Mutants of an antibody Fv against a C2 domain-containing protein

The target is a C2 domain-containing protein from Bdelloidea, possibly a single domain of it: MAGQLSITIVEAKALDDDDVFGGSNDAYVEVYIDDDYKQRTATISNSNNPQWNETFQFRVEPNQNHIHIKIYDDDGAAGRDAVGSAKIDLKPVKATGHFENWVKLPKLFGLGSHGQVYVCMSFQG

The starting Fv and first template, numbered sequentially along each chain: VH: QITLKESGPTLVKPTQTLTLTCTFSGFSRSINRLIISWIRQPPGKALEWLALIFMGGDDANNPSLKSRLTVTKDTSKNQVVLTMTNMDPVDTATYYCARLAIEAAFDYWGQGTLVTVSS VL: DIQMTQSPSSLSTSVGDRVTITCRASQGIDNKLAWYQQKPGKAPKLLIYEASTLYSGVASRFSGSGSGTDFTFTISSLQPEDVATYFCQQGKTLPLTFGQGTKLEIK

Computed backbone of the complex, before any changes:
Amino acid sequence: MAGQLSITIVEAKALDDDDVFGGSNDAYVEVYIDDDYKQRTATISNSNNPQWNETFQFRVEPNQNHIHIKIYDDDGAAGRDAVGSAKIDLKPVKATGHFENWVKLPKLFGLGSHGQVYVCMSFQG
Amino acid sequence: QITLKESGPTLVKPTQTLTLTCTFSGFSRSINRLIISWIRQPPGKALEWLALIFMGGDDANNPSLKSRLTVTKDTSKNQVVLTMTNMDPVDTATYYCARLAIEAAFDYWGQGTLVTVSS
Amino acid sequence: DIQMTQSPSSLSTSVGDRVTITCRASQGIDNKLAWYQQKPGKAPKLLIYEASTLYSGVASRFSGSGSGTDFTFTISSLQPEDVATYFCQQGKTLPLTFGQGTKLEIK
């Protein structure tokens, strides 16, 4: 099903004191369906619970069933460091027109937690 | 920039316990996101993954060696320690510590230390 | 455990030639494959991660492709400084495993 996707990157938090978003992070979120077109939030400096509340628009083709988010810490002179990522299935939002929940950032090999991002999506076919 | 350095003995006798320390630096943020791994390479052979440790969490060992391996951390010293018991000449290898990125690739490596197990 | 099999085990070719090295996983690993360069007496150097993404600071003549079980590493035009051994590594499942390596030489 082709259509227009609106995705809002609301905020992030850490799970269980696993400190993905400790107070010294300068975090931003990259959002994309494919690698050729990526959009990003502004950077939120020194926050344990960054709140972006930024909305992005994507045209979704029928064969595109996932949207990706990747969180970076802007580490100044060292460049940027990837903090966590998620691959979000678009099937629920395509079916109901709406999705709103915390999205976990998967741990490598099931060992530990990187935190969560609160995401709102809407879809119009 | 992130740097890692291996330290410890270069000669070990059979049956002895090897202890290697990885000291890392160059992080401007909390080290809790850091994943440090031990990897070895026998002369002329393929790399073998030994263990990893999340500085903010758990560790995992290669099942083929798990009874011989212990990996521990000291966050106050920016160190990870590998302990390997009952060393044998087949364990002769260059031992590396490396950072595992969340994309499951090793982007920063120490220079390595050759450990020879010989009578 | 996931076995990583590289082909060829060694390769000798001329400066300017296109080089192709393959890596096969014994099980599906999605895109969780990295390529490394290693010169004698040195630690490996990451070139490519997630099958096709060029690591920062790596020359554009290096590239990778593939997914699932079959992966390809390419040097578009071989340079003298590319003489090294090249390894693949899977990052899908513990234990992490490496290919046996491909030794690349210039004729």

All structures and changes in binding described here are computational predictions, and none is confirmed by measurement.

What does heavy R99→I + light T93→N do?

Prediction: The modelled interaction gets weaker. In the template, heavy R99 forms a salt bridge with target D81, while light T93 only grazes target F109. Losing the charge pair is a plausible cause, but the mutations come together and the mutant cannot be placed reliably on the target.

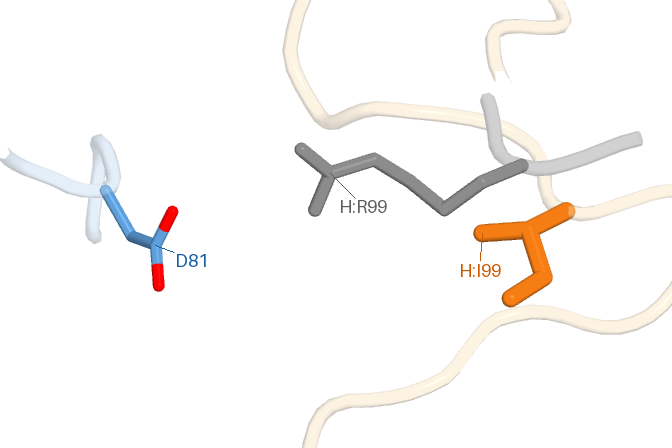
Heavy R99→I beside target D81, with the old side chain gray, the new one orange and the target blue. Only one of the repeated predictions is pictured each time, with dashes for its possible hydrogen bonds; the text goes by what most predictions agree on, which may be fewer bonds.

How does heavy S30→N + heavy D59→K fare?

Prediction: It ranks higher and becomes the template. In CDR-H1, position 30 trades a faint contact with target D19 for faint ones with G23 and D73. In CDR-H2, K59 brushes target L111, where aspartate had no steady partner. Heavy D58 gains a hydrogen bond to the target G112 backbone and heavy I102 settles against target V83, while heavy L100 eases off target L108. Either mutation could be responsible.

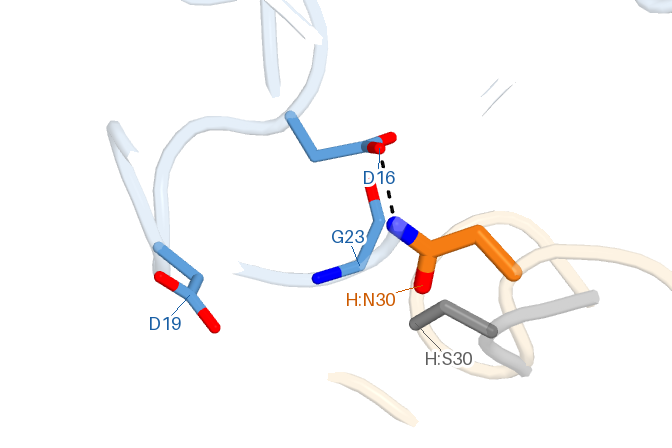
Heavy S30→N with target D16, D19 and G23.

What happens with heavy A101→I + light L96→F?

Prediction: The ranking is about the same. Heavy 101 loses its marginal contact with target L108, and light 96 rests against target F109 as either leucine or phenylalanine. The extra bulk brings no evident benefit, and the template stays.

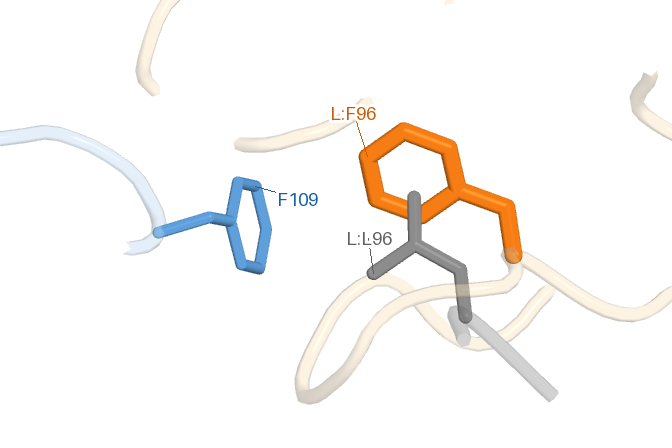
Light L96→F with target F109.

What about heavy L100→Q, in CDR-H3?

Prediction: This mutant ranks lower. Both side chains only skim target L108 and F109. Heavy A104 gains packing against target F109 and light E50 a salt bridge to target K70, so the contacts do not explain the drop. A polar amide may suit this hydrophobic patch less well than leucine.

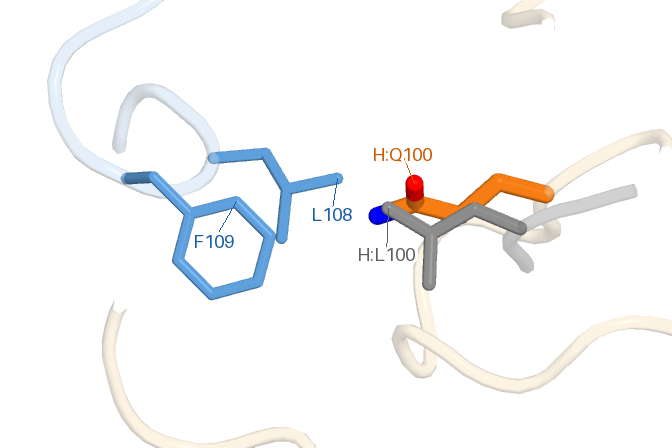
Heavy L100→Q with target L108 and F109.

How does heavy R99→K compare?

Prediction: The modelled interaction holds steady. Lysine keeps the salt bridge to target D81, suggesting that either positive side chain can serve. The template retains arginine.

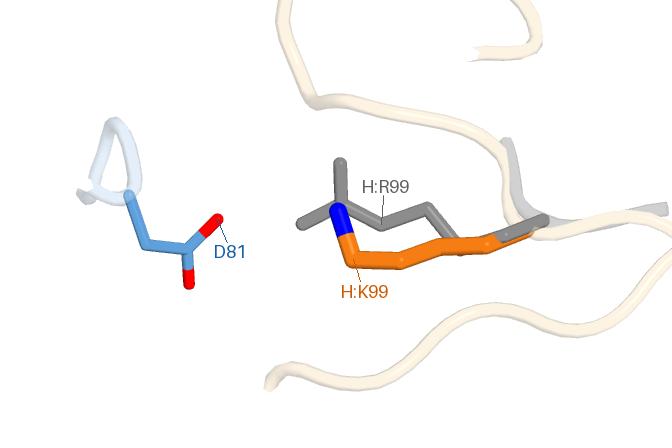
Heavy R99→K with target D81.

What follows from heavy E103→L?

Prediction: The rank hardly moves, and the mutation is not kept. This CDR-H3 position gives up its salt bridge to target K70 and instead packs against K70 and A82. Light E50 now pairs with that lysine, which may compensate, while heavy D107 comes near the like-charged target D81.

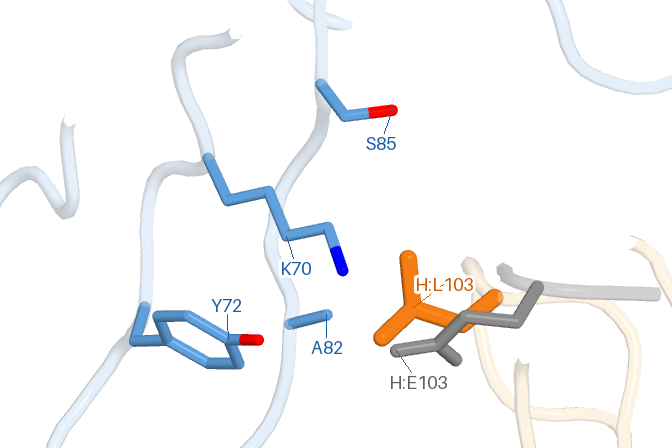
Heavy E103→L with target K70, Y72, A82 and S85.

Where does heavy N32→Q + light L96→K rank?

Prediction: Far lower than the template. Heavy 32 loses a slight contact with target D18, and light E50 replaces heavy E103 as the salt-bridge partner of target K70. Light K96 still lies against target F109, but puts a charge beside a hydrophobic ring. Burying that charge is a likely cost, though its effect is not isolated.

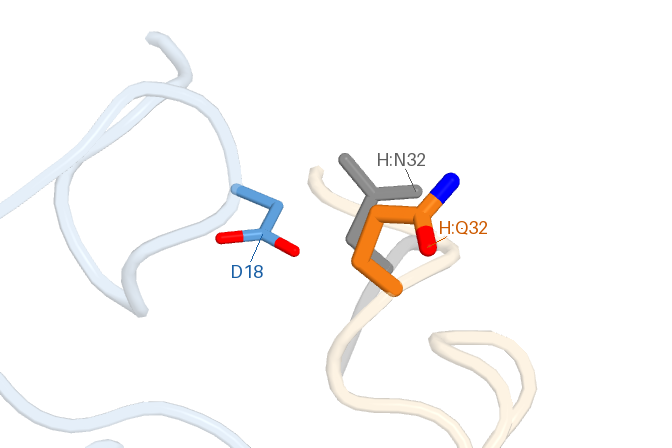
Heavy N32→Q with target D18.

What is the effect of heavy R29→K + heavy R33→S?

Prediction: The modelled interaction is essentially unchanged, so the template stays. Heavy R29 packs against target D73 and D81 and hydrogen-bonds to the G79 backbone, whereas lysine merely grazes target D26 and N46. Heavy R33 has salt bridges to target D73 and D81, a hydrogen bond to N25 and packing with D73 and V83; serine simply sits against target V20. New hydrogen bonds, from heavy S28 to target D73 and heavy N30 to target N25, may offset these losses.

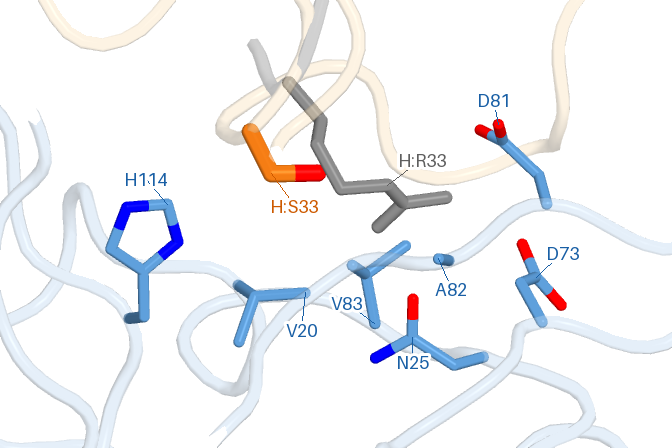
Heavy R33→S with target V20, N25, D73, D81 and V83.

How does light G91→F, in CDR-L3, turn out?

Prediction: It ranks about level and is not carried forward. The ring makes only glancing contact with target F109, as glycine does. Elsewhere, heavy N32 hydrogen-bonds to the target D19 backbone and heavy E103 engages target Y72, without apparent benefit.

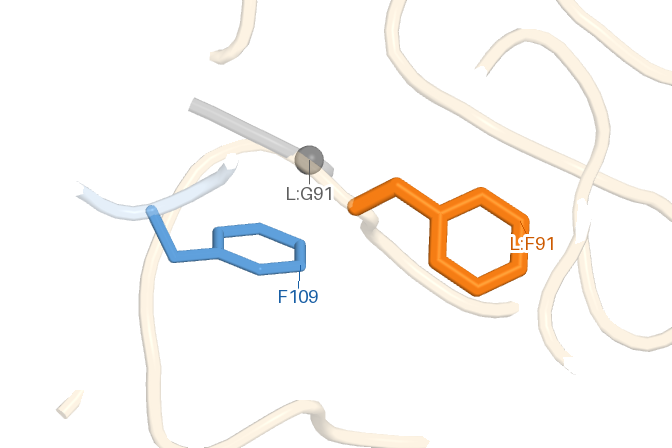
Light G91→F with target F109.

What does heavy R33→L do?

Prediction: The modelled interaction gets stronger, and this mutant becomes the template. Leucine gives up the salt bridges to target D73 and D81 and the hydrogen bond to N25, but keeps the packing with D73 and V83 and adds V20. A nonpolar side chain may fit between these valines better than arginine, which is costly to strip of water. Light E50 also pairs with target K70, and heavy D107 approaches target D81.

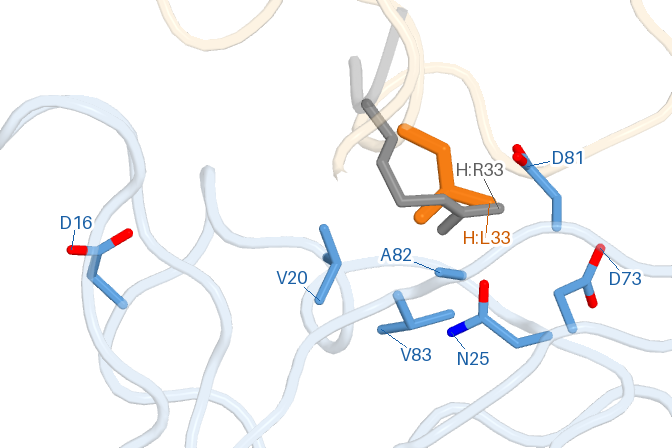
Heavy R33→L with target V20, N25, D73, D81 and V83.

And heavy A101→K?

Prediction: It ranks higher and is carried forward. Alanine has no steady target contact in this template, while lysine just reaches target D81 and L108. Heavy R29 also gains packing with target D75. These contacts explain little, but a positive charge may ease repulsion between target D81 and heavy D107.

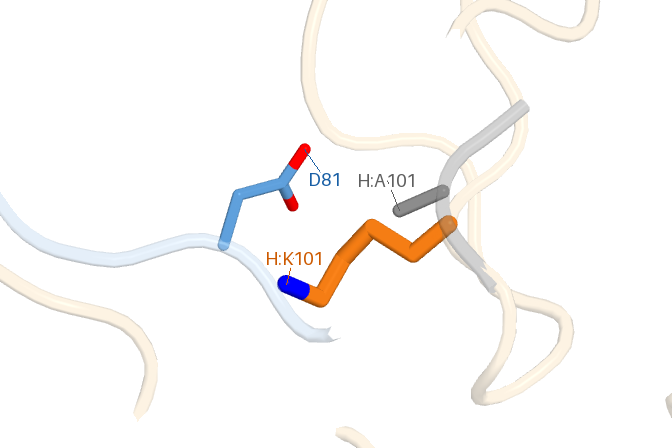
Heavy A101→K with target D81.

What comes of heavy R29→E + heavy L33→I?

Prediction: The modelled interaction weakens. In the template, heavy R29 forms a salt bridge with target D73, hydrogen-bonds to the D73 and G79 backbones, and lies against D73, D75 and D81. Glutamate holds none of these contacts, probably repelled by the aspartates, and heavy S28 loses its hydrogen bond to target D75. Heavy I33 keeps target V20 and V83 but loses D73, so it may contribute too.

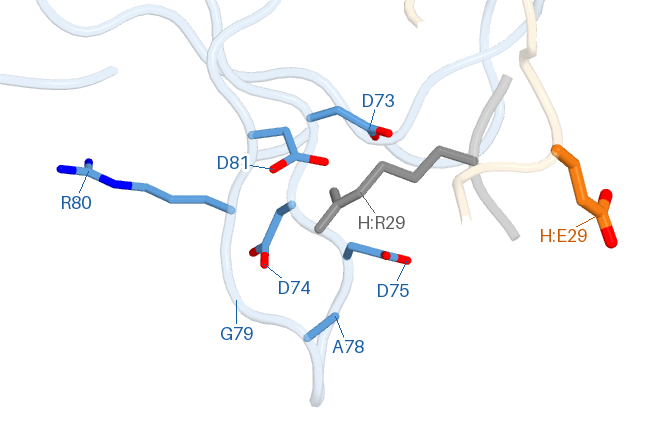
Heavy R29→E with target D73, D75, G79 and D81.

How does heavy I102→L fare?

Prediction: There is no real change in rank, and isoleucine stays. Both isomers cover target A82, V83 and G84, so this surface seems to accept either branching pattern.

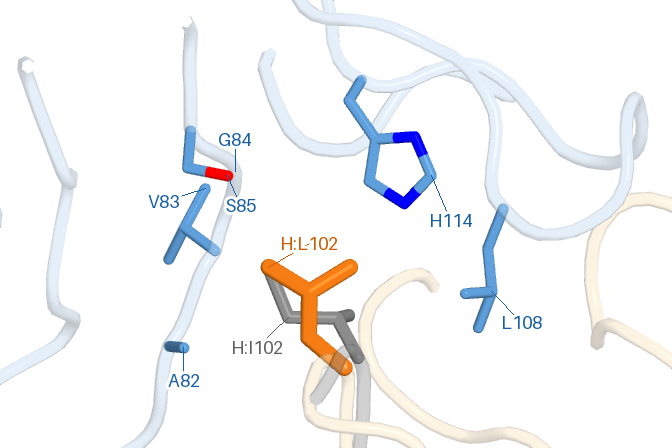
Heavy I102→L with target A82, V83 and G84.

What happens with light K92→R?

Prediction: The mutant ranks alongside the template, which is retained. Both residues are positive and scarcely reach target F109, so little changes at the interface.

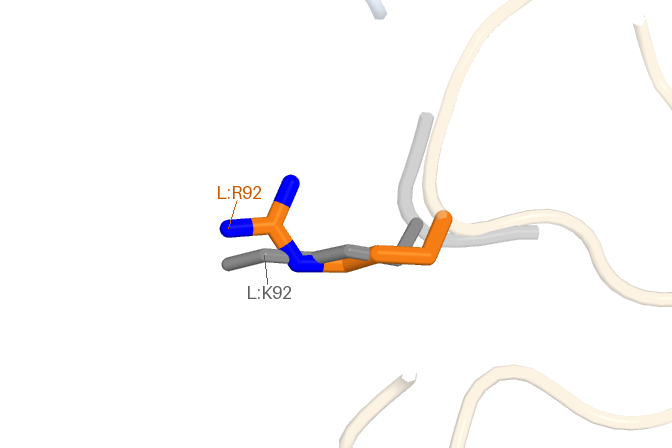
Light K92→R, with no target residue close enough to draw.

Where does heavy N30→T rank?

Prediction: Lower than the template. By now, heavy N30 hydrogen-bonds to target N25 and the V20 backbone and rests against G23. Threonine only brushes target D73 and D81, perhaps because it lacks the amide's reach. Heavy R29 also loses its salt bridge and backbone hydrogen bond to target D73, and heavy S28 its bond to target D75.

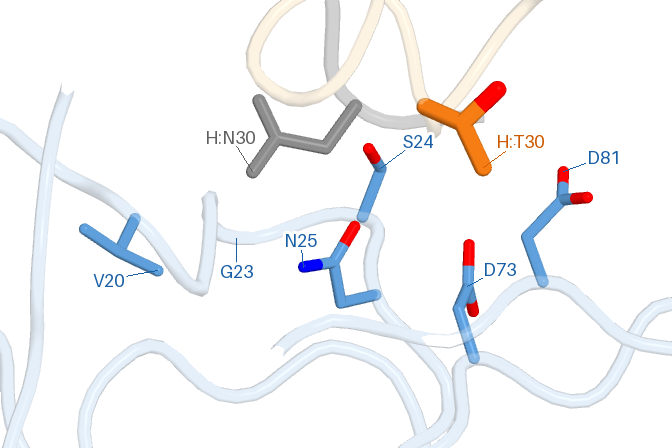
Heavy N30→T with target V20, G23, N25, D73 and D81.

What is the effect of heavy R29→N + heavy A104→I?

Prediction: The result is a weaker modelled interaction. Asparagine makes no lasting contact with the acidic patch that arginine occupies. Heavy I104 packs against target L108 and F109, where alanine only grazes F109, but the links from heavy S28 to target D75 and light E50 to target K70 disappear. The losses may outweigh the new packing, though the mutations are not tested separately.

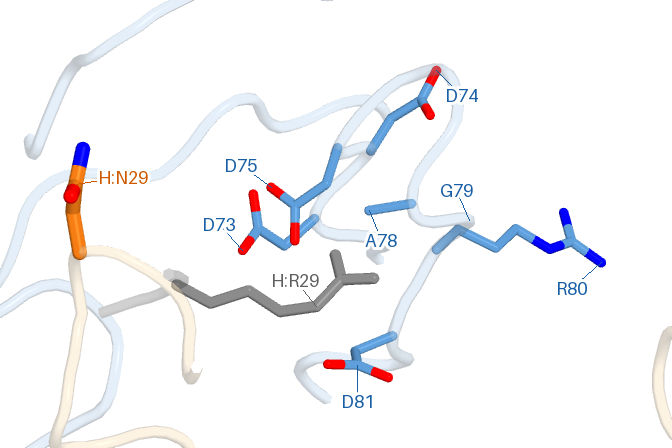
Heavy R29→N with target D73, D75, G79 and D81.

The best design overall carries heavy S30→N + heavy R33→L + heavy D59→K + heavy A101→K, with the light chain unchanged. It ranks far higher than the start, and its interface is predicted with confidence.

Its sequence: VH: QITLKESGPTLVKPTQTLTLTCTFSGFSRNINLLIISWIRQPPGKALEWLALIFMGGDKANNPSLKSRLTVTKDTSKNQVVLTMTNMDPVDTATYYCARLKIEAAFDYWGQGTLVTVSS VL: DIQMTQSPSSLSTSVGDRVTITCRASQGIDNKLAWYQQKPGKAPKLLIYEASTLYSGVASRFSGSGSGTDFTFTISSLQPEDVATYFCQQGKTLPLTFGQGTKLEIK

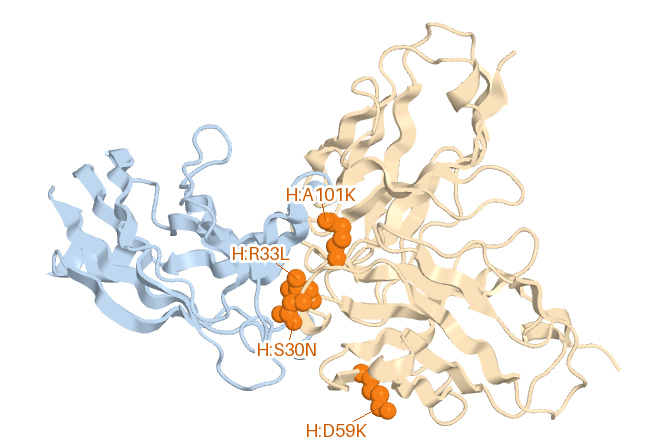
The whole final complex, with the target pale blue, the binder pale orange and the side chains that differ from the start as orange spheres.

What does this target want from a binder?

The predictions favor positive charge facing the target's acidic D73, D75 and D81: arginine at heavy 29, arginine or lysine at heavy 99, and lysine at heavy 101. At heavy 33, however, they prefer leucine against target V20 and V83, even at the cost of salt bridges. They also favor asparagine at heavy 30, hydrogen-bonding to target V20 and N25.

The favored design covers target A82 to G84 with isoleucine at heavy 102, where leucine also serves. It meets target L108 and L111 with heavy F54, and target F109 with light L94 and a hydrophobic residue at light 96. Heavy E103 and light E50 pair with target K70, although leucine is tolerated at heavy 103.

The predictions disfavor threonine at heavy 30 and glutamine at heavy 100. On the less certain evidence of paired mutations, they also argue against glutamate or asparagine at heavy 29, isoleucine at heavy 99 and especially lysine at light 96.